The target was an NADPH-dependent F420 reductase from an unclassified Pseudomonas, possibly a single domain of it.

Target sequence: MKIGILGAGAVGQAFAELALNRGFEVMISNSRGLETLGELAESIGCKIGTKEEAAAFGEIILLAIPLKAYRTIPVELLAGKIVLDATNYFPARDGPMEIFDQGLMSTSELIANHLSLSCVVKGFSAIPMKELAKDAQSTGSLLRRALPIAGDDLDAKQKVLRLHDRLGFDVLDTGSLADSWRFERGRPAFCVFFQLAGLEKVLADTPKILVSH

Starting minibinder: LLEGVKTLEDARAFHLEYMEKIDAYYASGSEADLEEFTAYREAMEVIVLERFDPDEVYKALAAQ

This is the structural model for those sequences.
């Protein structure tokens, strides 16, 4: 499996390091150009490329940019790809967005509405990426962290489920992108360590409507 | 950090503080905010996995 990464910040780097350690082929890109990635290629050992090259390279494309930058991704760039949406809404970073503050739409729904030719799966959004390698464990480990996913395409979710397992995580399919509010920023499952049974219970107890401004 | 977390109500209040530390880090990117975020994340892990009955703590964290 080949993984393209859009965004070479802390999220993109942490994911690339783990994926390479687990035997994936990885190409990372950013918006600034290939020369800004040279040190990263040497230190991590991943391929570097333009966003076009990373999109063509990957079977799964990790979206590792700030949410506020989502409109900068051309719709056709990721056409027919599985897009792993690791983004989160941070109002102080992204600017206030009433659609999220009023609970009208999940962040991944907005991403999927923009990337209308892609199969968007929300995943790796509820873990601090600095903890990614530390928390990754072999299948059958007693302390394996579970992470939630959501998506509207069953085949895309199955590939992302297998990706989680190979990277060292148990995975809970929480349903559609419309239901992914359960593990958004500020919710109990967000960036809190759970094993699979605990994750299922905390999500079941999370109320659907709760946004206070 | 954990010395102030004795009840499930304390755990819920701590969770809200942890969310604020996450927001602060992603707003600033500073090393000081990262250290505080990390300390709160480690404490939150103890609260969820070790300090309380799991079924009770999950409900407390999910409370509005």
């Amino acid at each position: 499996m080949k993984i393209g990464i859009l965004g070479a910040g802390a999220v993109g780097q942490a994911f690339a390091e783990l994926a390479l350690n687990r035997g994936f082929e990885v190409m990372i890109s950013n918006s600034r150009g290939l020369e800004t990635l040279g040190e990263l290629a040497e230190s991590i050992g991943c391929k570097i490329g333009t966003k076009e090259e990373a999109a063509a390279f990957g079977e799964i494309i990790l979206l590792a940019i700030p949410l506020k930058a989502y409109r900068t991704i051309p719709v056709e760039l990721l056409a027919g790809k599985i897009v792993l949406d690791a983004t989160n809404y941070f109002p102080a970073r992204d600017g206030p967005m009433e659609i999220f503050d009023q609970g009208l739409m999940s962040t991944s729904e907005l991403i999927a509405n923009h990337l209308s030719l892609s199969c968007v799966v929300k995943g790796f959004s509820a873990i601090p990426m600095k903890e990614l390698a530390k928390d990754a464990q072999s299948t059958g480990s007693l302390l394996r962290r579970a992470l939630p996913i959501a998506g509207d395409d069953l085949d895309a979710k199955q590939k992302v489920l297998r990706l989680h397992d190979r990277l060292g995580f148990d995975v809970l399919d929480t349903g559609s992108l419309a239901d992914s509010w359960r593990f958004e920023r500020g919710r109990p499952a967000f960036c809190v360590f759970f094993q699979l049974a605990g994750l299922e219970k905390v999500l079941a107890d999370t109320p659907k409507i709760l946004v206070s401004h | 950090l954990l010395e102030g977390v004795k009840t499930l109500e304390d755990a819920r209040a701590f969770h809200l503080e942890y969310m604020e530390k996450i927001d602060a880090y992603y707003a600033s990117g500073s090393e000081a905010d990262l250290e505080e975020f990390t300390a709160y994340r480690e404490a939150m892990e103890v609260i969820v996995l070790e300090r309380f009955d799991p079924d009770e703590v999950y409900k407390a964290l999910a409370a509005q």

Binding was never measured; all structures and outcomes here were computed predictions.

## Round 1

The binder received H15Y+M19L+F37M, written H15→Y + M19→L + F37→M from here on. H15 had grazed the target's G186–P188 stretch and V192, M19 had rested on target G186, and F37 on target P128. The short version was likely worse binding. The variant had no reliable placement, so its contacts offered no explanation, and the starting design stayed.

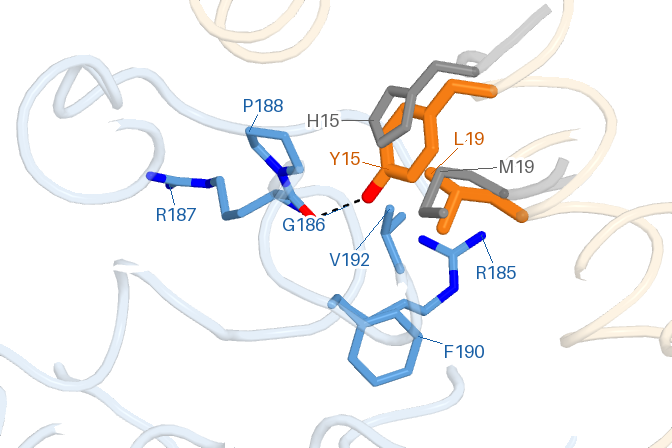
H15→Y and M19→L near target G186, R187 and P188, with old side chains gray, new ones orange and target residues blue. The close-ups each come from a single predicted structure, whose polar contacts are dashed; only those that persist from model to model count as bonds in the text.

## Round 2

Next came H15→W + A27→G. Binder H15 had only skimmed the target loop around R187, and A27 had brushed target A92. Against the target, this form was predicted to perform better than the starting design. W15 lay against target R187 and P188, while G27 remained marginal. The larger ring probably covered the loop more fully, though neither change was tested alone. Both were carried forward.

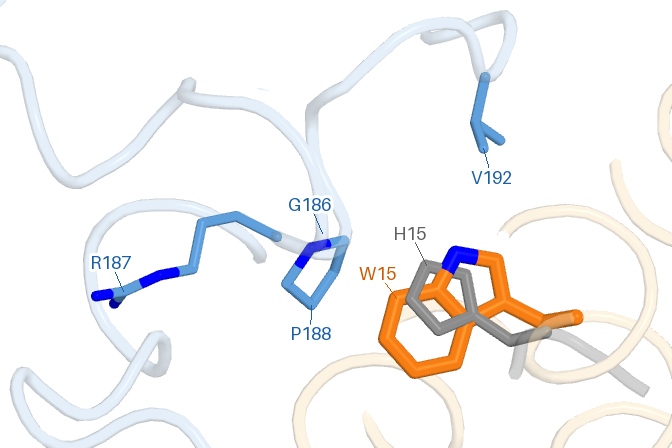
H15→W beside target G186, R187, P188 and V192.

## Round 3

This round tried Y18→E + L34→V + A62→R. Binder Y18 had hydrogen-bonded to the backbone of target C191 and leaned on V192; L34 had grazed target K130, and A62 had met target D205. In the model, the changes greatly weakened binding and were dropped. No dependable pose emerged. Replacing an aromatic ring with a charge beside a nonpolar surface was one plausible cost.

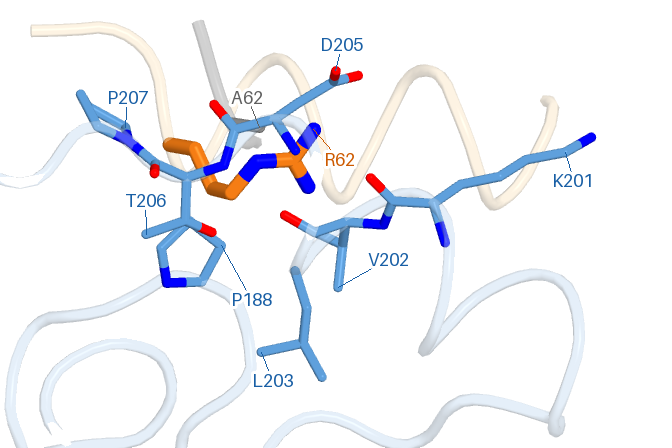
A62→R near target V202, D205 and P207, overlaid on the earlier pose.

## Round 4

The changes were Y18→E + E45→D + Y58→Q. Binder Y18 had held target C191 and V192, and Y58 had covered target F194 and G198. Binder E45 had touched target F193 and formed a salt bridge with K134, but sat near the acidic E131 and D135. Modelled with the target, the variant seemed a far weaker binder than the best design so far and was discarded. Its position was uncertain, with Y18→E again a suspect.

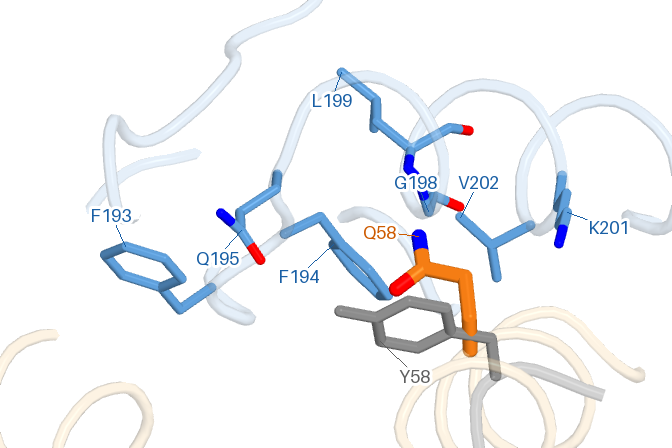
Y58→Q near target F194, G198 and K201, overlaid on the earlier pose.

## Round 5

Here the binder took I22→V + Q64→V. I22 had nestled against target F90 and F190, and Q64 against target P207. The likely result was worse binding, and the pair was not kept. V64 still met P207, but V22 scarcely reached the phenylalanines. Valine is one carbon smaller than isoleucine, so a looser hydrophobic fit was the probable cause.

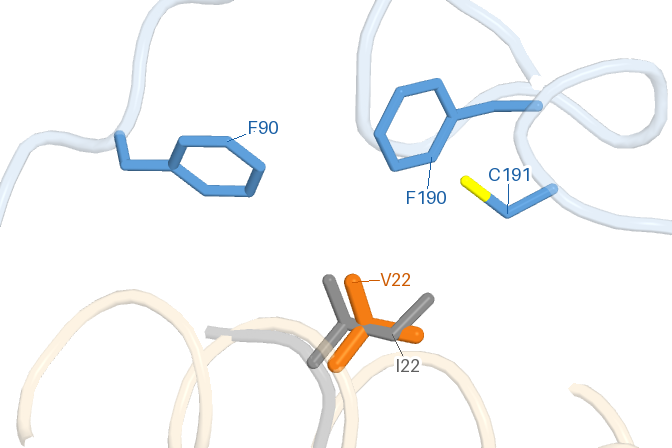
I22→V beside target F90, F190 and C191.

## Round 6

The next pair was Y26→W + M44→V. Binder Y26 had rested on target F90, and M44 on target V192. This form was predicted to perform far worse than the best design so far and was set aside. The model could not place it with confidence. Tryptophan may have been too bulky, or valine too short.

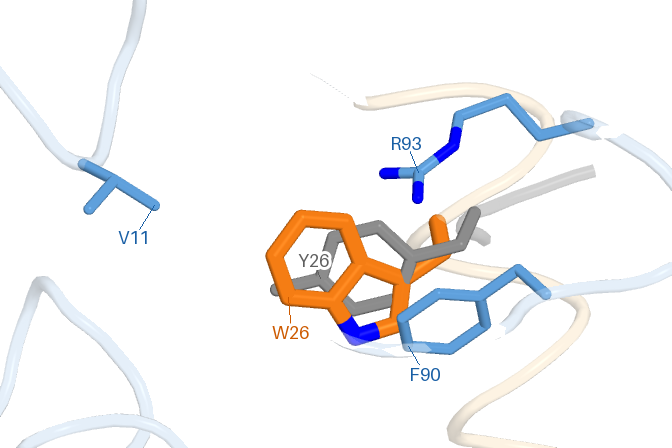
Y26→W near target V11, F90 and R93.

## Round 7

This round made F37→L + V48→I. Binder F37 had lain on target P128, while V48 had lightly touched target V192 and F193. These changes sharply weakened predicted binding and were dropped. With no trustworthy pose, the cause stayed open, although aromatic rings often stack well on proline and leucine has no ring.

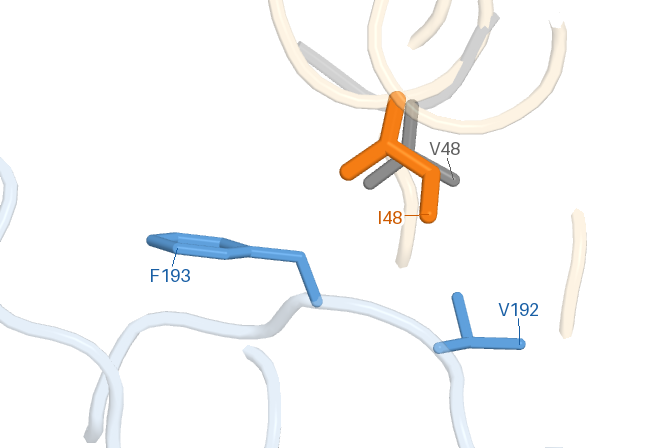
V48→I beside target V192 and F193, overlaid on the earlier pose.

## Round 8

The binder received E45→D + L49→A + Y58→D. E45 had faced target E131, K134 and D135 and, like L49, had touched target F193; Y58 had covered target F194 and G198. In the modelled complex, the variant appeared to bind far more weakly, and it was not retained. Its placement was unresolved. All the new side chains were smaller, and D58 may also have been repelled by target D205.

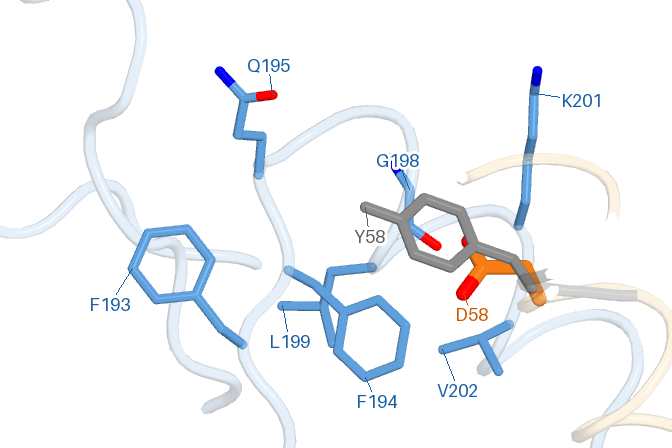
Y58→D near target F194, G198 and K201, overlaid on the earlier pose.

## Round 9

Next was L49→W + D55→E. Binder L49 had contacted target F193, and D55 had formed a salt bridge with target K201. In short, binding was likely far worse, and neither change was kept. No clear pose was found. Tryptophan could have crowded F193, or the longer acid could have fitted K201 poorly.

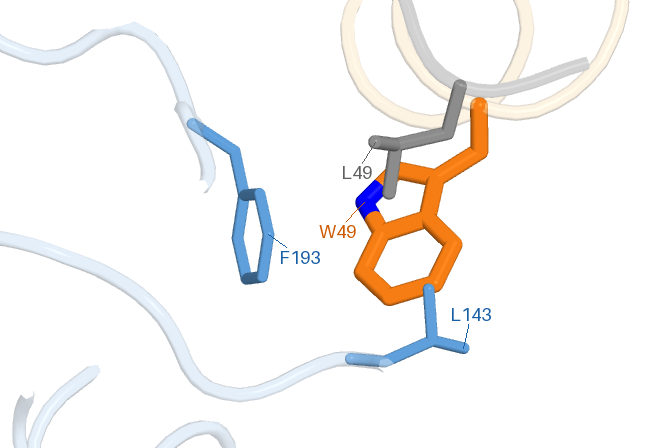
L49→W near target L143 and F193, overlaid on the earlier pose.

## Round 10

The changes were Y18→E + M44→V + E45→H. Binder Y18 and M44 had both leaned on target V192, with Y18 also bonding to C191, while E45 had paired with target K134. Against the target, this form was expected to do far worse than the best design so far and was discarded. It had no reliable placement; losing cover on V192 may have contributed.

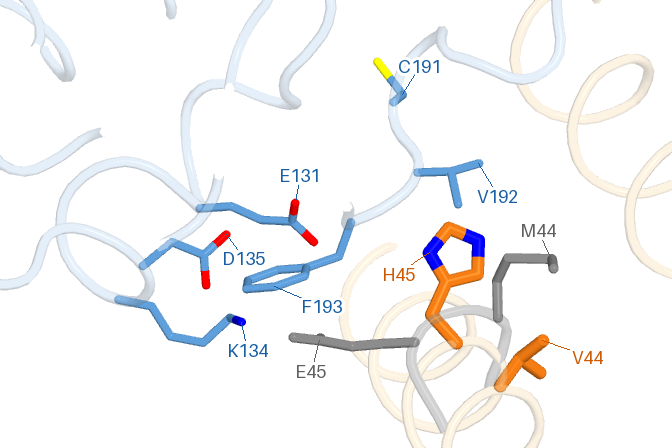
E45→H and M44→V near target E131, K134, V192 and F193, overlaid on the earlier pose.

## Round 11

This round combined F37→I + D55→E. Binder F37 had met target P128, and D55 had paired with target K201. The changes weakened computed binding by a wide margin and were dropped. The pose was again uncertain. Both positions had been altered in earlier losing variants, but never alone, so blame could not be divided.

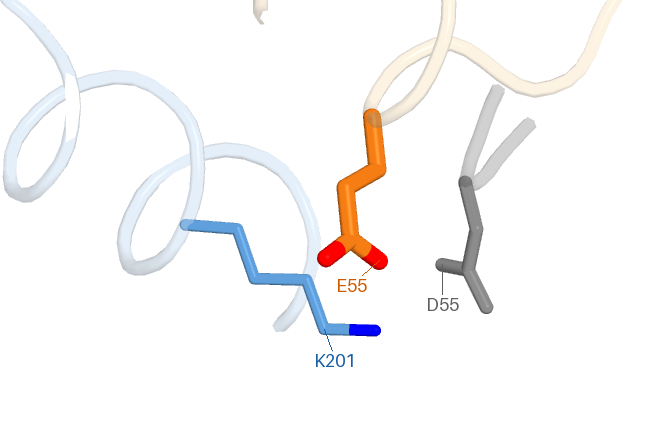
D55→E beside target K201, overlaid on the earlier pose.

## Round 12

The binder took T38→D + E45→R. T38 had made no consistent contact with the target. E45 had paired with target K134 while lying close to the like charges of E131 and D135. Modelled with the target, the variant seemed a far stronger binder and became the best design so far.

Binder D38 formed a salt bridge with target K130, and R45 bridged to target E131 and D135, despite the nearby positive K134 and R145. Binder E42 took over the pairing with K134. Better charge matching along the second helix probably explained the gain, though the changes shared the credit.

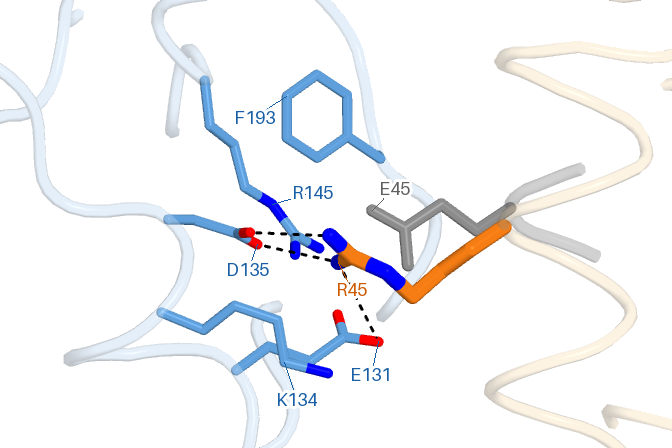
E45→R among target E131, K134, D135, R145 and F193.

## Round 13

Next came R41→A + L49→T + Y58→R. Binder R41 had pressed against target P128, K130 and E131, attracted to E131 but sharing the charge of K130. L49 had touched target F193, and Y58 target F194 and G198. The short version was likely better binding, and all three changes were carried forward.

Binder A41 made only faint contact, and T49 still met F193. R58 lay along target K201 and V202 and formed a salt bridge with D205, while binder F37 regained a contact with P128 lost in the previous round. The new bridge and reduced crowding at position 41 may both have helped.

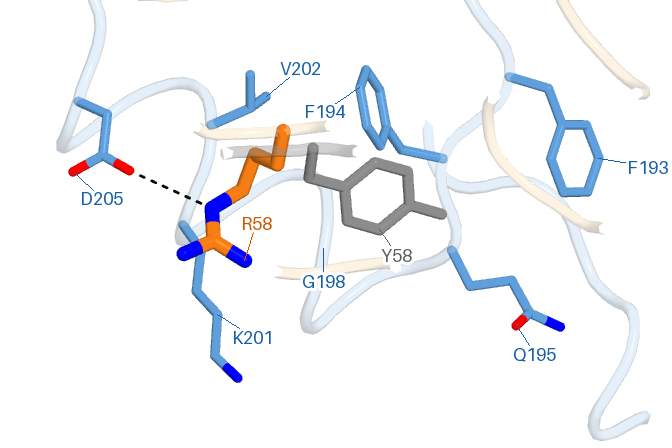
Y58→R near target F194, K201, V202 and D205.

## Round 14

The pair here was R45→H + L61→E. Binder R45 had bridged target E131 and D135 and touched F193, and L61 had rested on target P188. This form was predicted to fall far below the best design so far and was not kept. No convincing pose emerged. Histidine, shorter and mostly neutral, probably could not replace arginine's bridges, and glutamate may have suited the proline poorly.

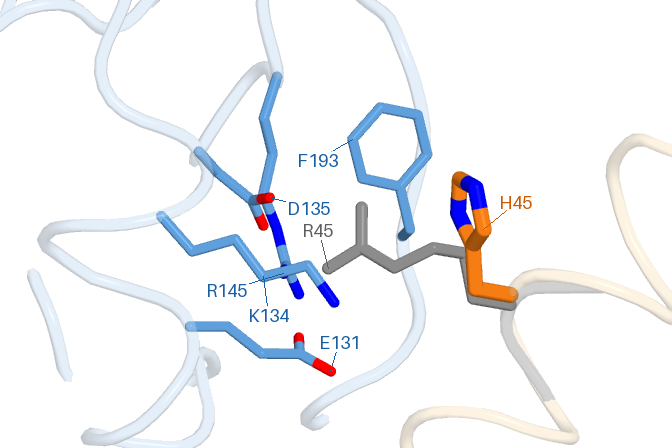
R45→H near target E131, D135 and F193, overlaid on the earlier pose.

## Round 15

The changes were A41→D + R58→K. Binder A41 had grazed target P128 and E131, while R58 had lain along target K201 and V202 and bridged to D205. Together, the changes greatly weakened predicted binding and were dropped.

Binder D41 gained a salt bridge with target K130 but sat near the negative E131. K58 touched target F194, G198, K201 and V202 without bridging to D205, and binder D55 lost its bridge to K201. These lost pairings and the acid repulsion probably outweighed the new contacts.

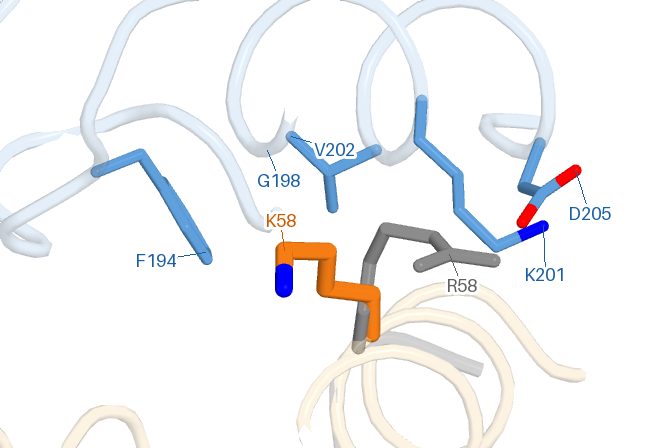
R58→K near target F194, K201, V202 and D205.

## What the predictions favored

The best design overall came from round 13 and was predicted, with a confidently modelled interface, to bind far better than the start. It carried H15→W + A27→G + T38→D + R41→A + E45→R + L49→T + Y58→R.

Final sequence: LLEGVKTLEDARAFWLEYMEKIDAYYGSGSEADLEEFDAYAEAMRVIVTERFDPDEVRKALAAQ

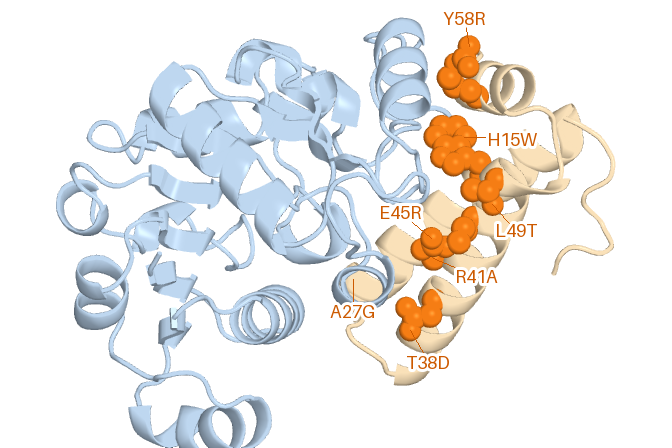
The whole final complex, with the target pale blue, the binder pale orange and side chains that differ from the start as orange spheres.

The predictions favored aromatic and hydrophobic cover on the target's loops. That meant binder W15 on target R187 and P188, Y18 on C191 and V192, I22 on F90 and F190, Y26 on F90, F37 on P128, M44 on V192 and L61 on P188. Against target F193, a mid-sized leucine or threonine at binder position 49 was tolerated.

Around this cover, they favored matched charges: binder D23 with target R185, D38 with K130, E42 with K134, R45 with E131 and D135, D55 with K201, and R58 with D205. A small, neutral alanine suited binder position 41, where target charges of both signs lay close.

The changes to avoid, by these predictions, were acids at binder positions 18, 41 and 61, smaller side chains at 22 and 44, loss of the ring at 37, a longer acid at 55, and the substitutes tried for arginine at 45 and 58. Each was tested alongside other changes, so these preferences remained inferences.